Client: The target is a bacterial acyl carrier protein: MVQERLERVFQEIFSDHALVVSDTTTADDVPGWDSLAHINLIYALETEFDVRIPDERLASFANVGELRACIEELSGAR

The starting nanobody, numbered sequentially along the chain, is: QVQLVESGGGMVQPGGSLRLSCAASGFTFSDHEMSWVRRAPGKGPEWVSDIIGKGGGTYYADSVKGRFTISRDNAKNTLYLQMNSLKPEDTALYYCVKFEFTRGGIEASWGQGTQVTVSS

Folding the sequences together gives this model.
């Protein structure tokens, strides 16, 4: 499932194997989510799902749910 | 509205140098941390460097440390990246990025990018 794979990537990037994310999770909810972590996260997600997130989608996302929806759209996965 | 316009890219031989510029408008430039991010062909984004707003604290990816220097001119609202000792693996589209971390999430403003090509 996309959610499970996405959560594993978050756990790896933030070095927190207990980290749980939901569609409403924001950068404020995850300690250490700065510019470096954000870019590393995007790279890791593109690699995990074998997708290229278009530059216009990188302009903003409000929460993890928007990121998950973007990945599902690009990869065709659920 | 935020605008970020990169320039200064081009083709250069290995070992060469380039200086990138990013003209910023639509926000208080000196209050914001600014970043350079690059995308090599067919690859995901790679964080390159950050500079904080007022103190000039700078941070670099290991792959560019010692070769690249980020700087800013707050009076001119301009971000710079001096790239020395360029390698073929530095070939990428380089973006100026403004991140804003708010209680409601993360927002990023990206420029259009400027192409750097390092080849013999």
């Amino acid at each position: 499932m996309v959610q499970e794979r996405l959560e594993r990537v978050f756990q790896e990037i933030f070095s927190d194997h207990a980290l749980v994310v939901s569609d409403t999770t924001t950068a404020d909810d995850v300690p250490g989510w700065d510019s470096l972590a954000h870019i590393n996260l995007i790279y890791a997600l593109e690699t995990e799902f074998d997708v290229r997130i278009p530059d216009e989608r990188l302009a903003s996302f409000a929460n993890v749910g928007e990121l998950r929806a973007c990945i599902e759209e690009l990869s065709g996965a659920r | 509205q935020v605008q970020l316009v990169e320039s200064g890219g081009g083709m250069v031989q290995p070992g060469g140098s380039l200086r990138l510029s990013c003209a910023a408008s639509g926000f208080t430039f000196s209050d914001h941390e600014m970043s350079w991010v690059r995308r090599a062909p067919g690859k995901g984004p790679e964080w390159v460097s950050d500079i904080i707003g007022k103190g000039g604290g700078t941070y670099y990816a290991d792959s560019v440390k010692g070769r690249f220097t980020i700087s800013r001119d707050n009076a001119k609202n301009t971000l710079y990246l001096q790239m020395n000792s360029l390698k073929p693996e530095d070939t990428a589209l380089y973006y100026c990025v403004k991140f804003e971390f708010t209680r409601g999430g993360i927002e990023a403003s990206w420029g259009q990018g400027t192409q750097v090509t390092v080849s013999s």

Consultant: All structures and effects on binding here are predictions, not measurements, and may be mistaken.

Client: What does Glu33Thr + Asp50Leu do to the binder?

Consultant: Predicted affinity is lower, so the starting design remains the running best. The mutations remove negative charges from CDR1 and CDR2, leaving a small polar side chain and a hydrophobic one. Neither design has a reliable placement on the target, so contacts cannot explain the drop.

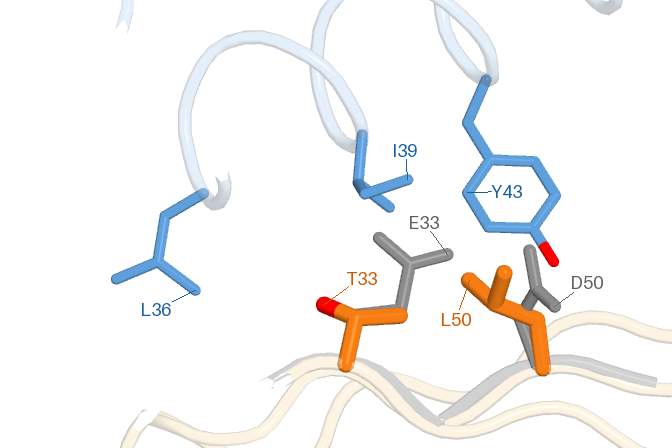
Glu33Thr + Asp50Leu with target Leu36, Ile39 and Tyr43, showing old side chains in gray, new ones in orange and target residues in blue. In every panel, a dashed line is a polar contact in that particular model; the text goes by what most predictions agree on, which may be fewer bonds.

Client: What about Gly104Tyr + Ala108Tyr?

Consultant: This also lowers predicted affinity and is set aside. Two very small CDR3 residues become large aromatics, but the binder still finds no convincing position on the target.

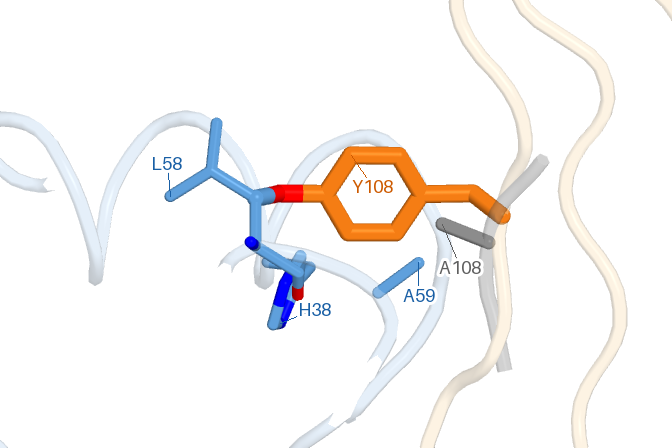
Ala108Tyr with target His38, Leu58 and Ala59.

Client: And Phe101His + Ile106Gln + Ala108Ile?

Consultant: Again, predicted affinity is lower than for the starting design, which stays. CDR3 becomes more polar at two positions and more hydrophobic at a third, and the binding mode remains too uncertain to interpret.

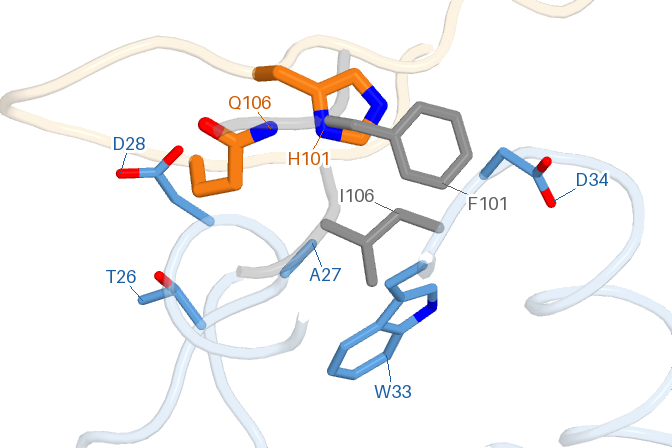
Phe101His + Ile106Gln with target Thr26, Ala27, Asp28, Trp33 and Asp34.

Client: How does Phe99Trp + Glu100Asp fare?

Consultant: Predicted affinity is much higher, making this the running best. The binder now has a well-defined placement, with Trp99 in CDR3 lying against target Ser35, His38 and Ile39, while Asp100 makes no lasting contact. The broad indole ring plausibly covers this helical surface better than phenylalanine can, although this variant alone cannot separate the two mutations.

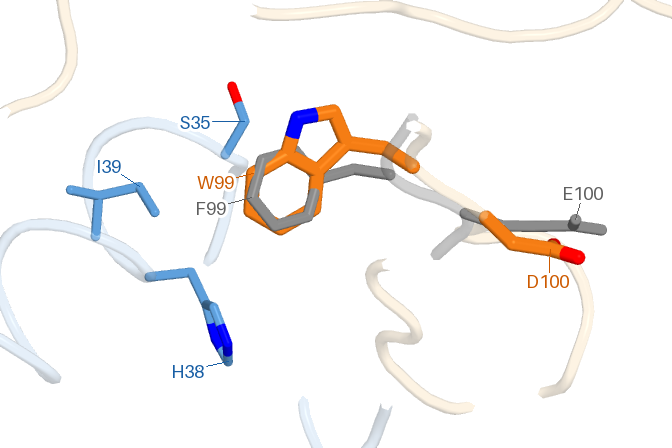
Phe99Trp + Glu100Asp with target Ser35, His38 and Ile39.

Client: What happens with Trp99His?

Consultant: It gives much lower predicted affinity, so Trp99 stays. Where tryptophan rests on target Ser35, His38 and Ile39, histidine leaves the whole binder without a dependable placement. Its ring is aromatic but smaller and more polar, suggesting that aromaticity alone is insufficient.

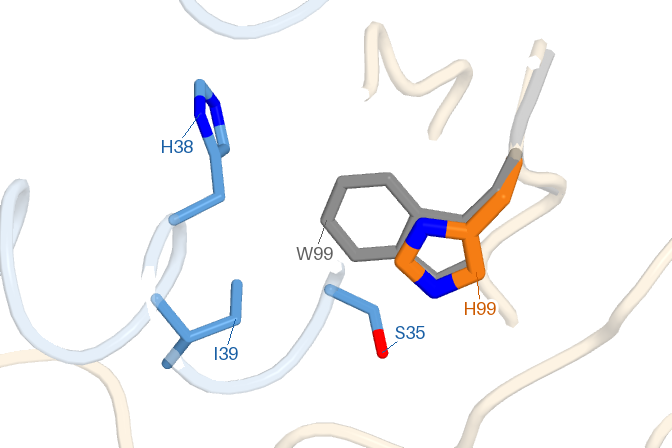
Trp99His, overlaid on the earlier complex, with target Ser35, His38 and Ile39.

Client: And Trp99Ser?

Consultant: Predicted affinity is again far lower, and the mutation is dropped. The defined binding mode disappears here too. Serine probably cannot span target Ser35, His38 and Ile39, and it offers almost no nonpolar surface to bury.

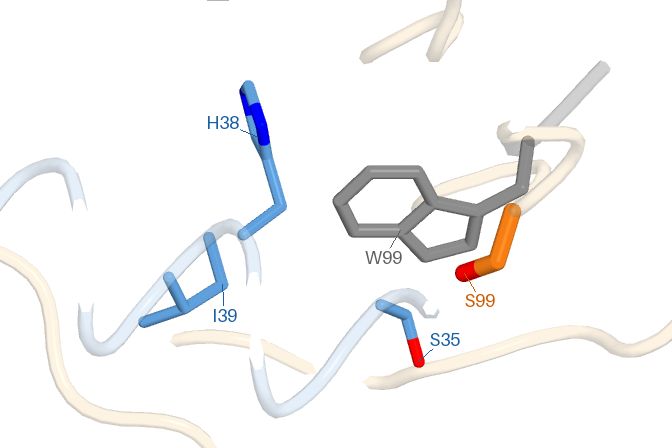
Trp99Ser with target Ser35, His38 and Ile39.

Client: What comes of Phe29Ile + Ile106Val + Ala108Thr?

Consultant: Predicted affinity is higher, and all three mutations join the running best. Binder position 29, in CDR1, has no consistent contact before or after. In CDR3, the shorter Val106 gives up isoleucine's contact with target Ala27, keeps those with Trp33 and His38, and gains a backbone-to-backbone hydrogen bond with Phe61.

Binder Thr108 retains alanine's backbone bond to target Ala59, and its hydroxyl adds hydrogen bonds to the backbone of Leu58 and Ala59. Binder Gly104 also gains a backbone bond to target Ala27. The loop appears to fit more closely, though no single mutation can take the credit.

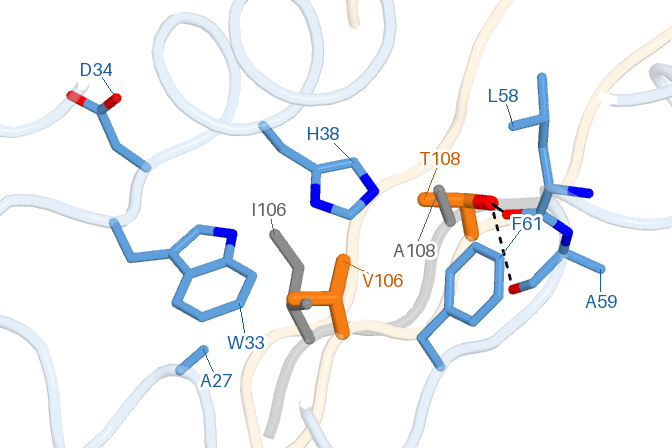
Ile106Val + Ala108Thr with target Ala27, Trp33, His38, Leu58, Ala59 and Phe61.

Client: How about Trp99Val + Phe101Leu + Gly104Glu?

Consultant: The variant has much lower predicted affinity and is discarded. In the running best, Trp99 covers the target helix, Phe101 leans on target Asp34, and the Gly104 backbone bonds to target Thr26 and Ala27. With all three replaced, no reliable complex emerges. Losing tryptophan could be enough, judging by the single mutations there.

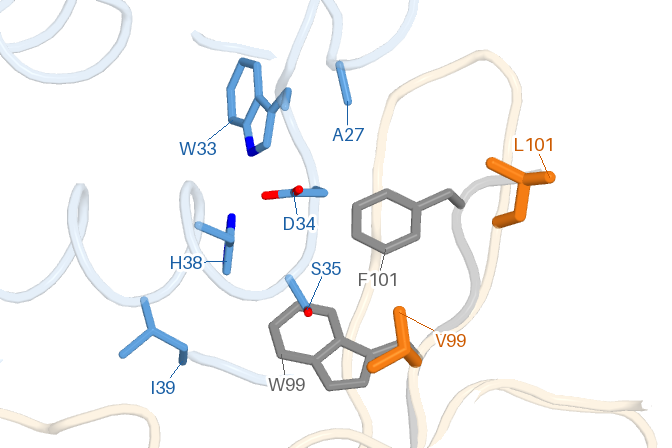
Trp99Val + Phe101Leu, overlaid on the earlier complex, with target Asp34, Ser35, His38 and Ile39.

Client: What does Gly104Leu + Gly105Leu + Thr108Lys do?

Consultant: Predicted affinity is far lower, leaving the running best unchanged. The binder shifts, and its new leucines only graze the target. Position 104 loses its hydrogen bonds to target Thr26 and Ala27, and Lys108 keeps none of threonine's bonds to target Leu58 and Ala59. Even the binder's unchanged Val106 loses its packing and backbone bond. Together, the larger side chains may stop CDR3 from lying close to the surface.

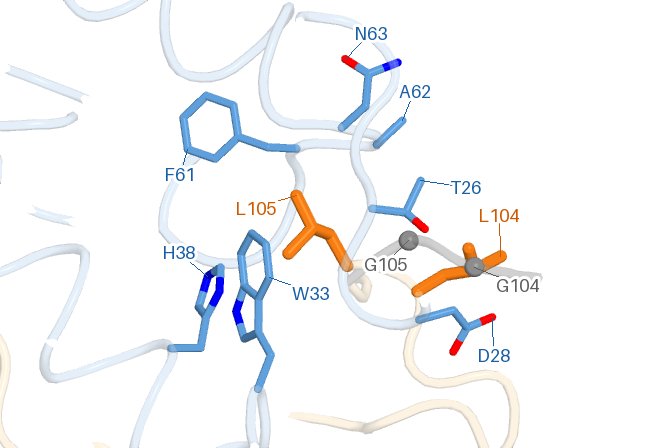
Gly104Leu + Gly105Leu with target Thr26, Asp28, Trp33, Phe61 and Ala62.

Client: And Glu33Asp + Glu107Thr + Thr108Leu?

Consultant: Much lower predicted affinity rules this one out. Binder Asp33 keeps a hydrogen bond to target Ser35 and adds further contact with it, while position 107 still only brushes the target. Leu108 rests against target Ala59 but loses threonine's hydrogen bonds.

The binder also moves, gaining contacts with target Asp34, Leu36 and Asp55, but losing its Val37 contact with target Ile39 and its Arg39 salt bridge to target Glu46. The new packing apparently does not make up for the losses.

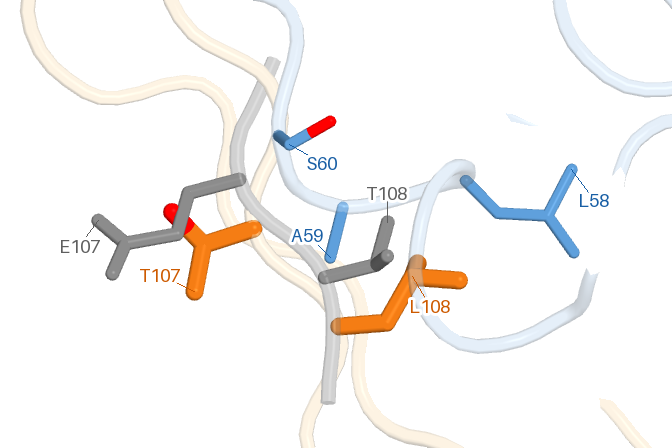
Glu107Thr + Thr108Leu with target Leu58, Ala59 and Ser60.

Client: What is the effect of Ile52Asn?

Consultant: It yields higher predicted affinity and is carried forward. Neither residue at this CDR2 position contacts the target consistently. Elsewhere, the binder's framework Trp47 gains packing against target Ser35, while its Gly104 loses a hydrogen bond to target Thr26. These contacts do not clearly explain the gain, which may be indirect.

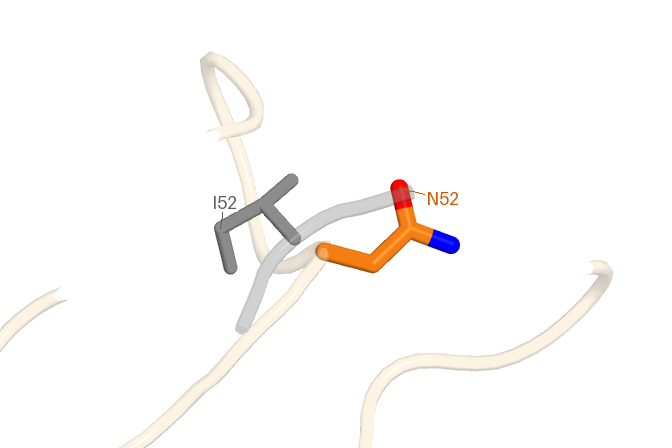
Ile52Asn, with no target residue close enough to draw.

Client: What about Asp100Glu?

Consultant: Predicted affinity is essentially unchanged, so the running best keeps Asp100. Neither acidic side chain holds a contact with the target. Because this restores the starting residue at no clear cost, it points to Trp99 as the source of the earlier gain from Phe99Trp + Glu100Asp.

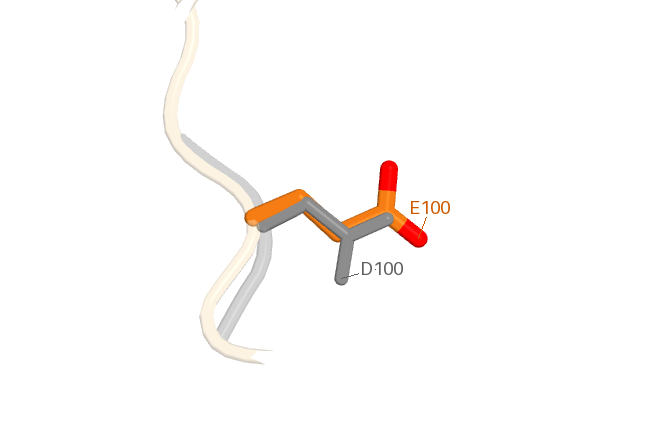
Asp100Glu, with no target residue near enough to show.

Client: And Gly104Glu by itself?

Consultant: Predicted affinity stays about level, and Gly104 is retained. Glutamate loses glycine's backbone bond to target Ala27 and only skims Ala62, while binder Phe101 gains contact with target Trp33. These changes may offset each other. This mutation therefore seems an unlikely main cause of the drop with Trp99Val + Phe101Leu + Gly104Glu.

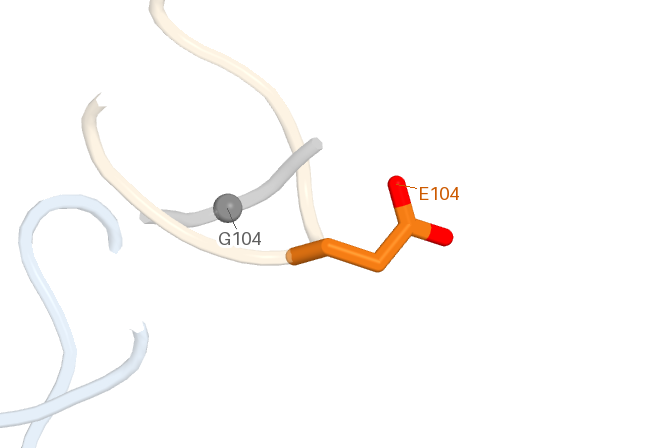
Gly104Glu, with the earlier binder overlaid and no target residue close enough to draw.

Client: How does Phe101Thr compare?

Consultant: Its predicted affinity is lower, so Phe101 stays. The phenyl ring lies against target Asp34, whereas threonine makes no persistent contact. The shorter side chain probably cannot reach this target loop, which lies just before the helix covered by binder Trp99.

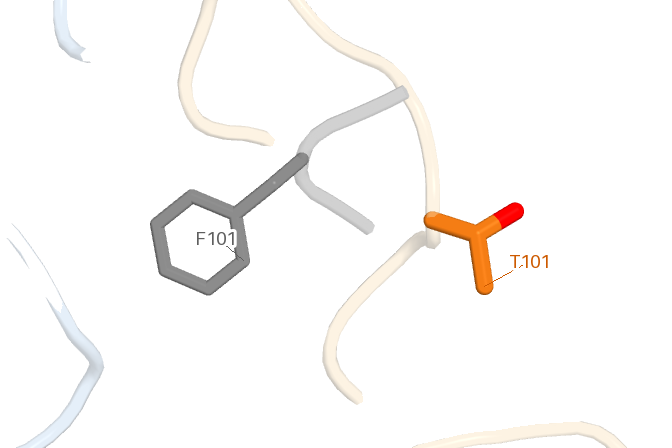
Phe101Thr, with the earlier binder overlaid and no target residue near enough to show.

Client: What happens with Asn52Leu + Trp99Leu + Val106Ile?

Consultant: Predicted affinity falls far lower, and none of these is kept. Binder Asn52 has no stable contact to lose, but Trp99 and Val106 both meet target His38 and its neighbors, and the variant has no trustworthy placement. Leucine is hydrophobic yet lacks tryptophan's flat, wide face, a likely cause that this combination does not isolate.

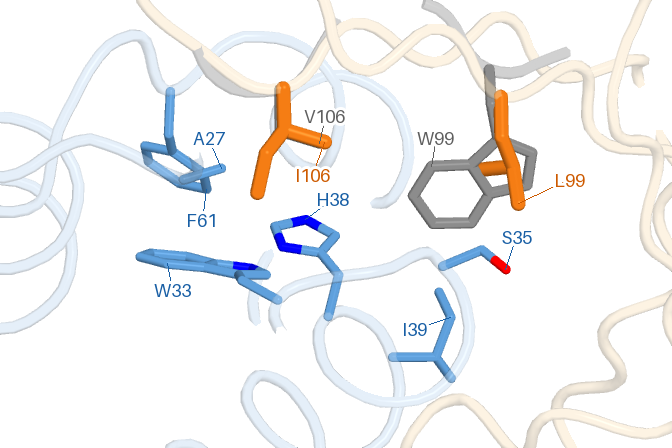
Trp99Leu + Val106Ile with target Trp33, Ser35, His38, Ile39 and Phe61.

Client: What does His32Tyr + Gly105Ser do?

Consultant: Predicted affinity is higher, and the pair enters the running best. Binder position 32, in CDR1, makes no regular contact with either side chain. Gly105 only grazes target Phe61 and Ala62, whereas serine hydrogen-bonds to the Phe61 backbone. Binder Glu107 also gains a hydrogen bond to target Ser60. A small hydroxyl group seems well suited to this target loop, although Tyr32 could contribute indirectly.

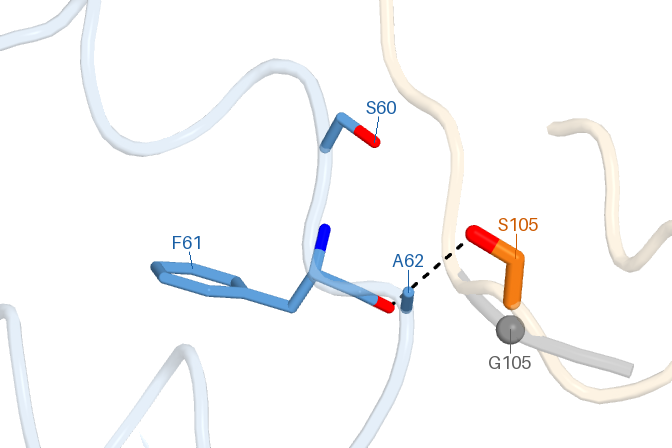
Gly105Ser with target Ser60, Phe61 and Ala62.

Client: How about Glu107Asp + Thr108Leu?

Consultant: This pair has lower predicted affinity and is not adopted. Binder Asp107 still hydrogen-bonds to target Ser60 but lacks the longer glutamate's packing. Leu108 keeps the backbone bond to target Ala59 and lies against Leu58 and Ala59, but has no hydroxyl to bond to the Leu58 backbone. The binder's Trp110 also loses contact with target Ile39. Hydrophobic bulk may be a poor trade for threonine's hydrogen bond, though either mutation could be responsible.

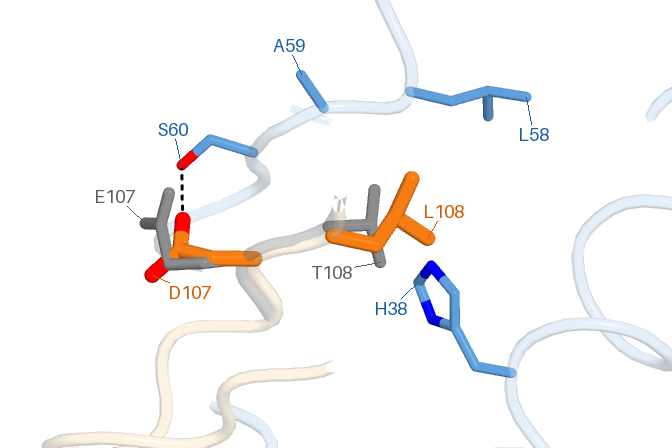
Glu107Asp + Thr108Leu with target His38, Leu58, Ala59 and Ser60.

Client: And Gly104Met + Val106Asn?

Consultant: Predicted affinity is much lower, so the running best stands. Binder Met104 trades backbone hydrogen bonds with target Ala27 and Asp28 for packing against Phe61 and Ala62. Asn106 loses valine's hold on target Trp33, His38 and Phe61, and the binder's Ser105 and Glu107 lose their hydrogen bonds too. New contacts, including a salt bridge from binder Arg39 to target Asp55, apparently fail to compensate. A polar amide may suit the aromatic patch poorly, but methionine could also pull the loop out of place.

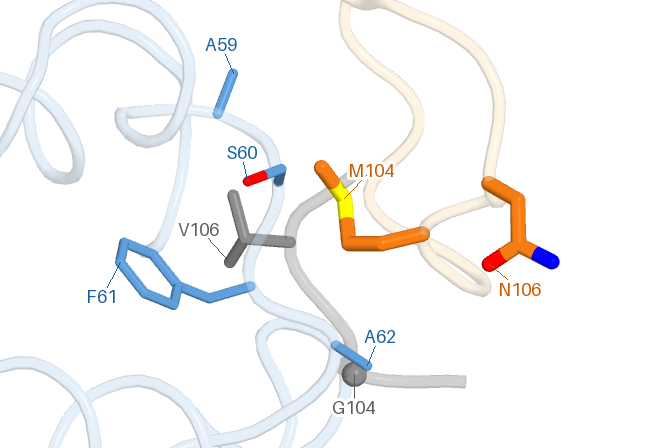
Gly104Met + Val106Asn, with the earlier binder overlaid, beside target Ala59, Ser60, Phe61 and Ala62.

Client: What comes of Trp99Leu + Val106Ile + Thr108Ala?

Consultant: Far lower predicted affinity means this variant is dropped. It removes the indole that covers target Ser35, His38 and Ile39 and the hydroxyl that bonds to target Leu58, and the binder's placement becomes uncertain. Ile106 and Ala108 both occur in an earlier, well-defined complex, so Trp99Leu is the main suspect.

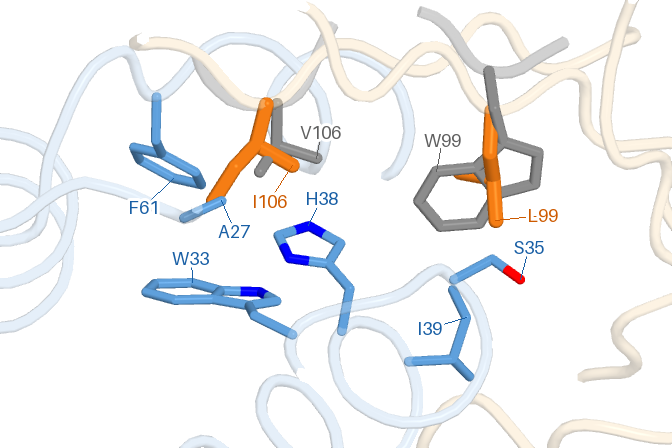
Trp99Leu + Val106Ile with target Ala27, Trp33, Ser35, His38, Ile39 and Phe61.

Client: Which design is best overall?

Consultant: The one carrying Phe29Ile + His32Tyr + Ile52Asn + Phe99Trp + Glu100Asp + Gly105Ser + Ile106Val + Ala108Thr. It has a confidently modelled interface and much higher predicted affinity than the starting design.

Its sequence is: QVQLVESGGGMVQPGGSLRLSCAASGFTISDYEMSWVRRAPGKGPEWVSDINGKGGGTYYADSVKGRFTISRDNAKNTLYLQMNSLKPEDTALYYCVKWDFTRGSVETSWGQGTQVTVSS

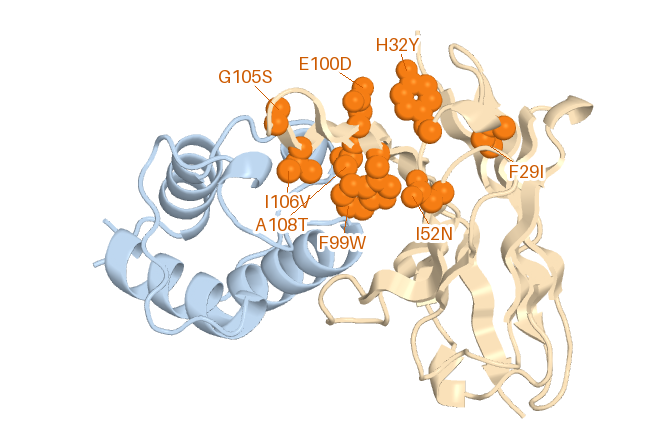
The whole final complex, with the target in pale blue, the binder in pale orange and side chains that differ from the start as orange spheres.

Client: So what does this target want from a binder?

Consultant: Above all, the predictions favor tryptophan at binder position 99, spread across target Ser35, His38 and Ile39. They also favor phenylalanine at 101 against target Asp34, and a compact hydrophobic residue, valine, at 106 against target Trp33 and His38.

Around that packing, they favor a CDR3 that hydrogen-bonds along target Leu58 to Phe61, using its own backbone, small hydroxyl side chains at 105 and 108, and glutamate at 107. Positions 100 and 104 both tolerate glutamate.

Outside CDR3, binder Glu33 and Trp47 hydrogen-bond to target Ser35. The framework's Val37, Pro45, Trp47 and Trp110 gather around target Ile39, and its Arg39 pairs with target Glu46, although no variant tests these contacts individually.

The predictions argue against smaller residues at 99 or 101, and against combinations that crowd 104, 105 and 108 with bulky side chains or make 106 polar. Extra packing that comes at the cost of the loop's hydrogen bonds to target Leu58 through Phe61 goes with lower predicted affinity.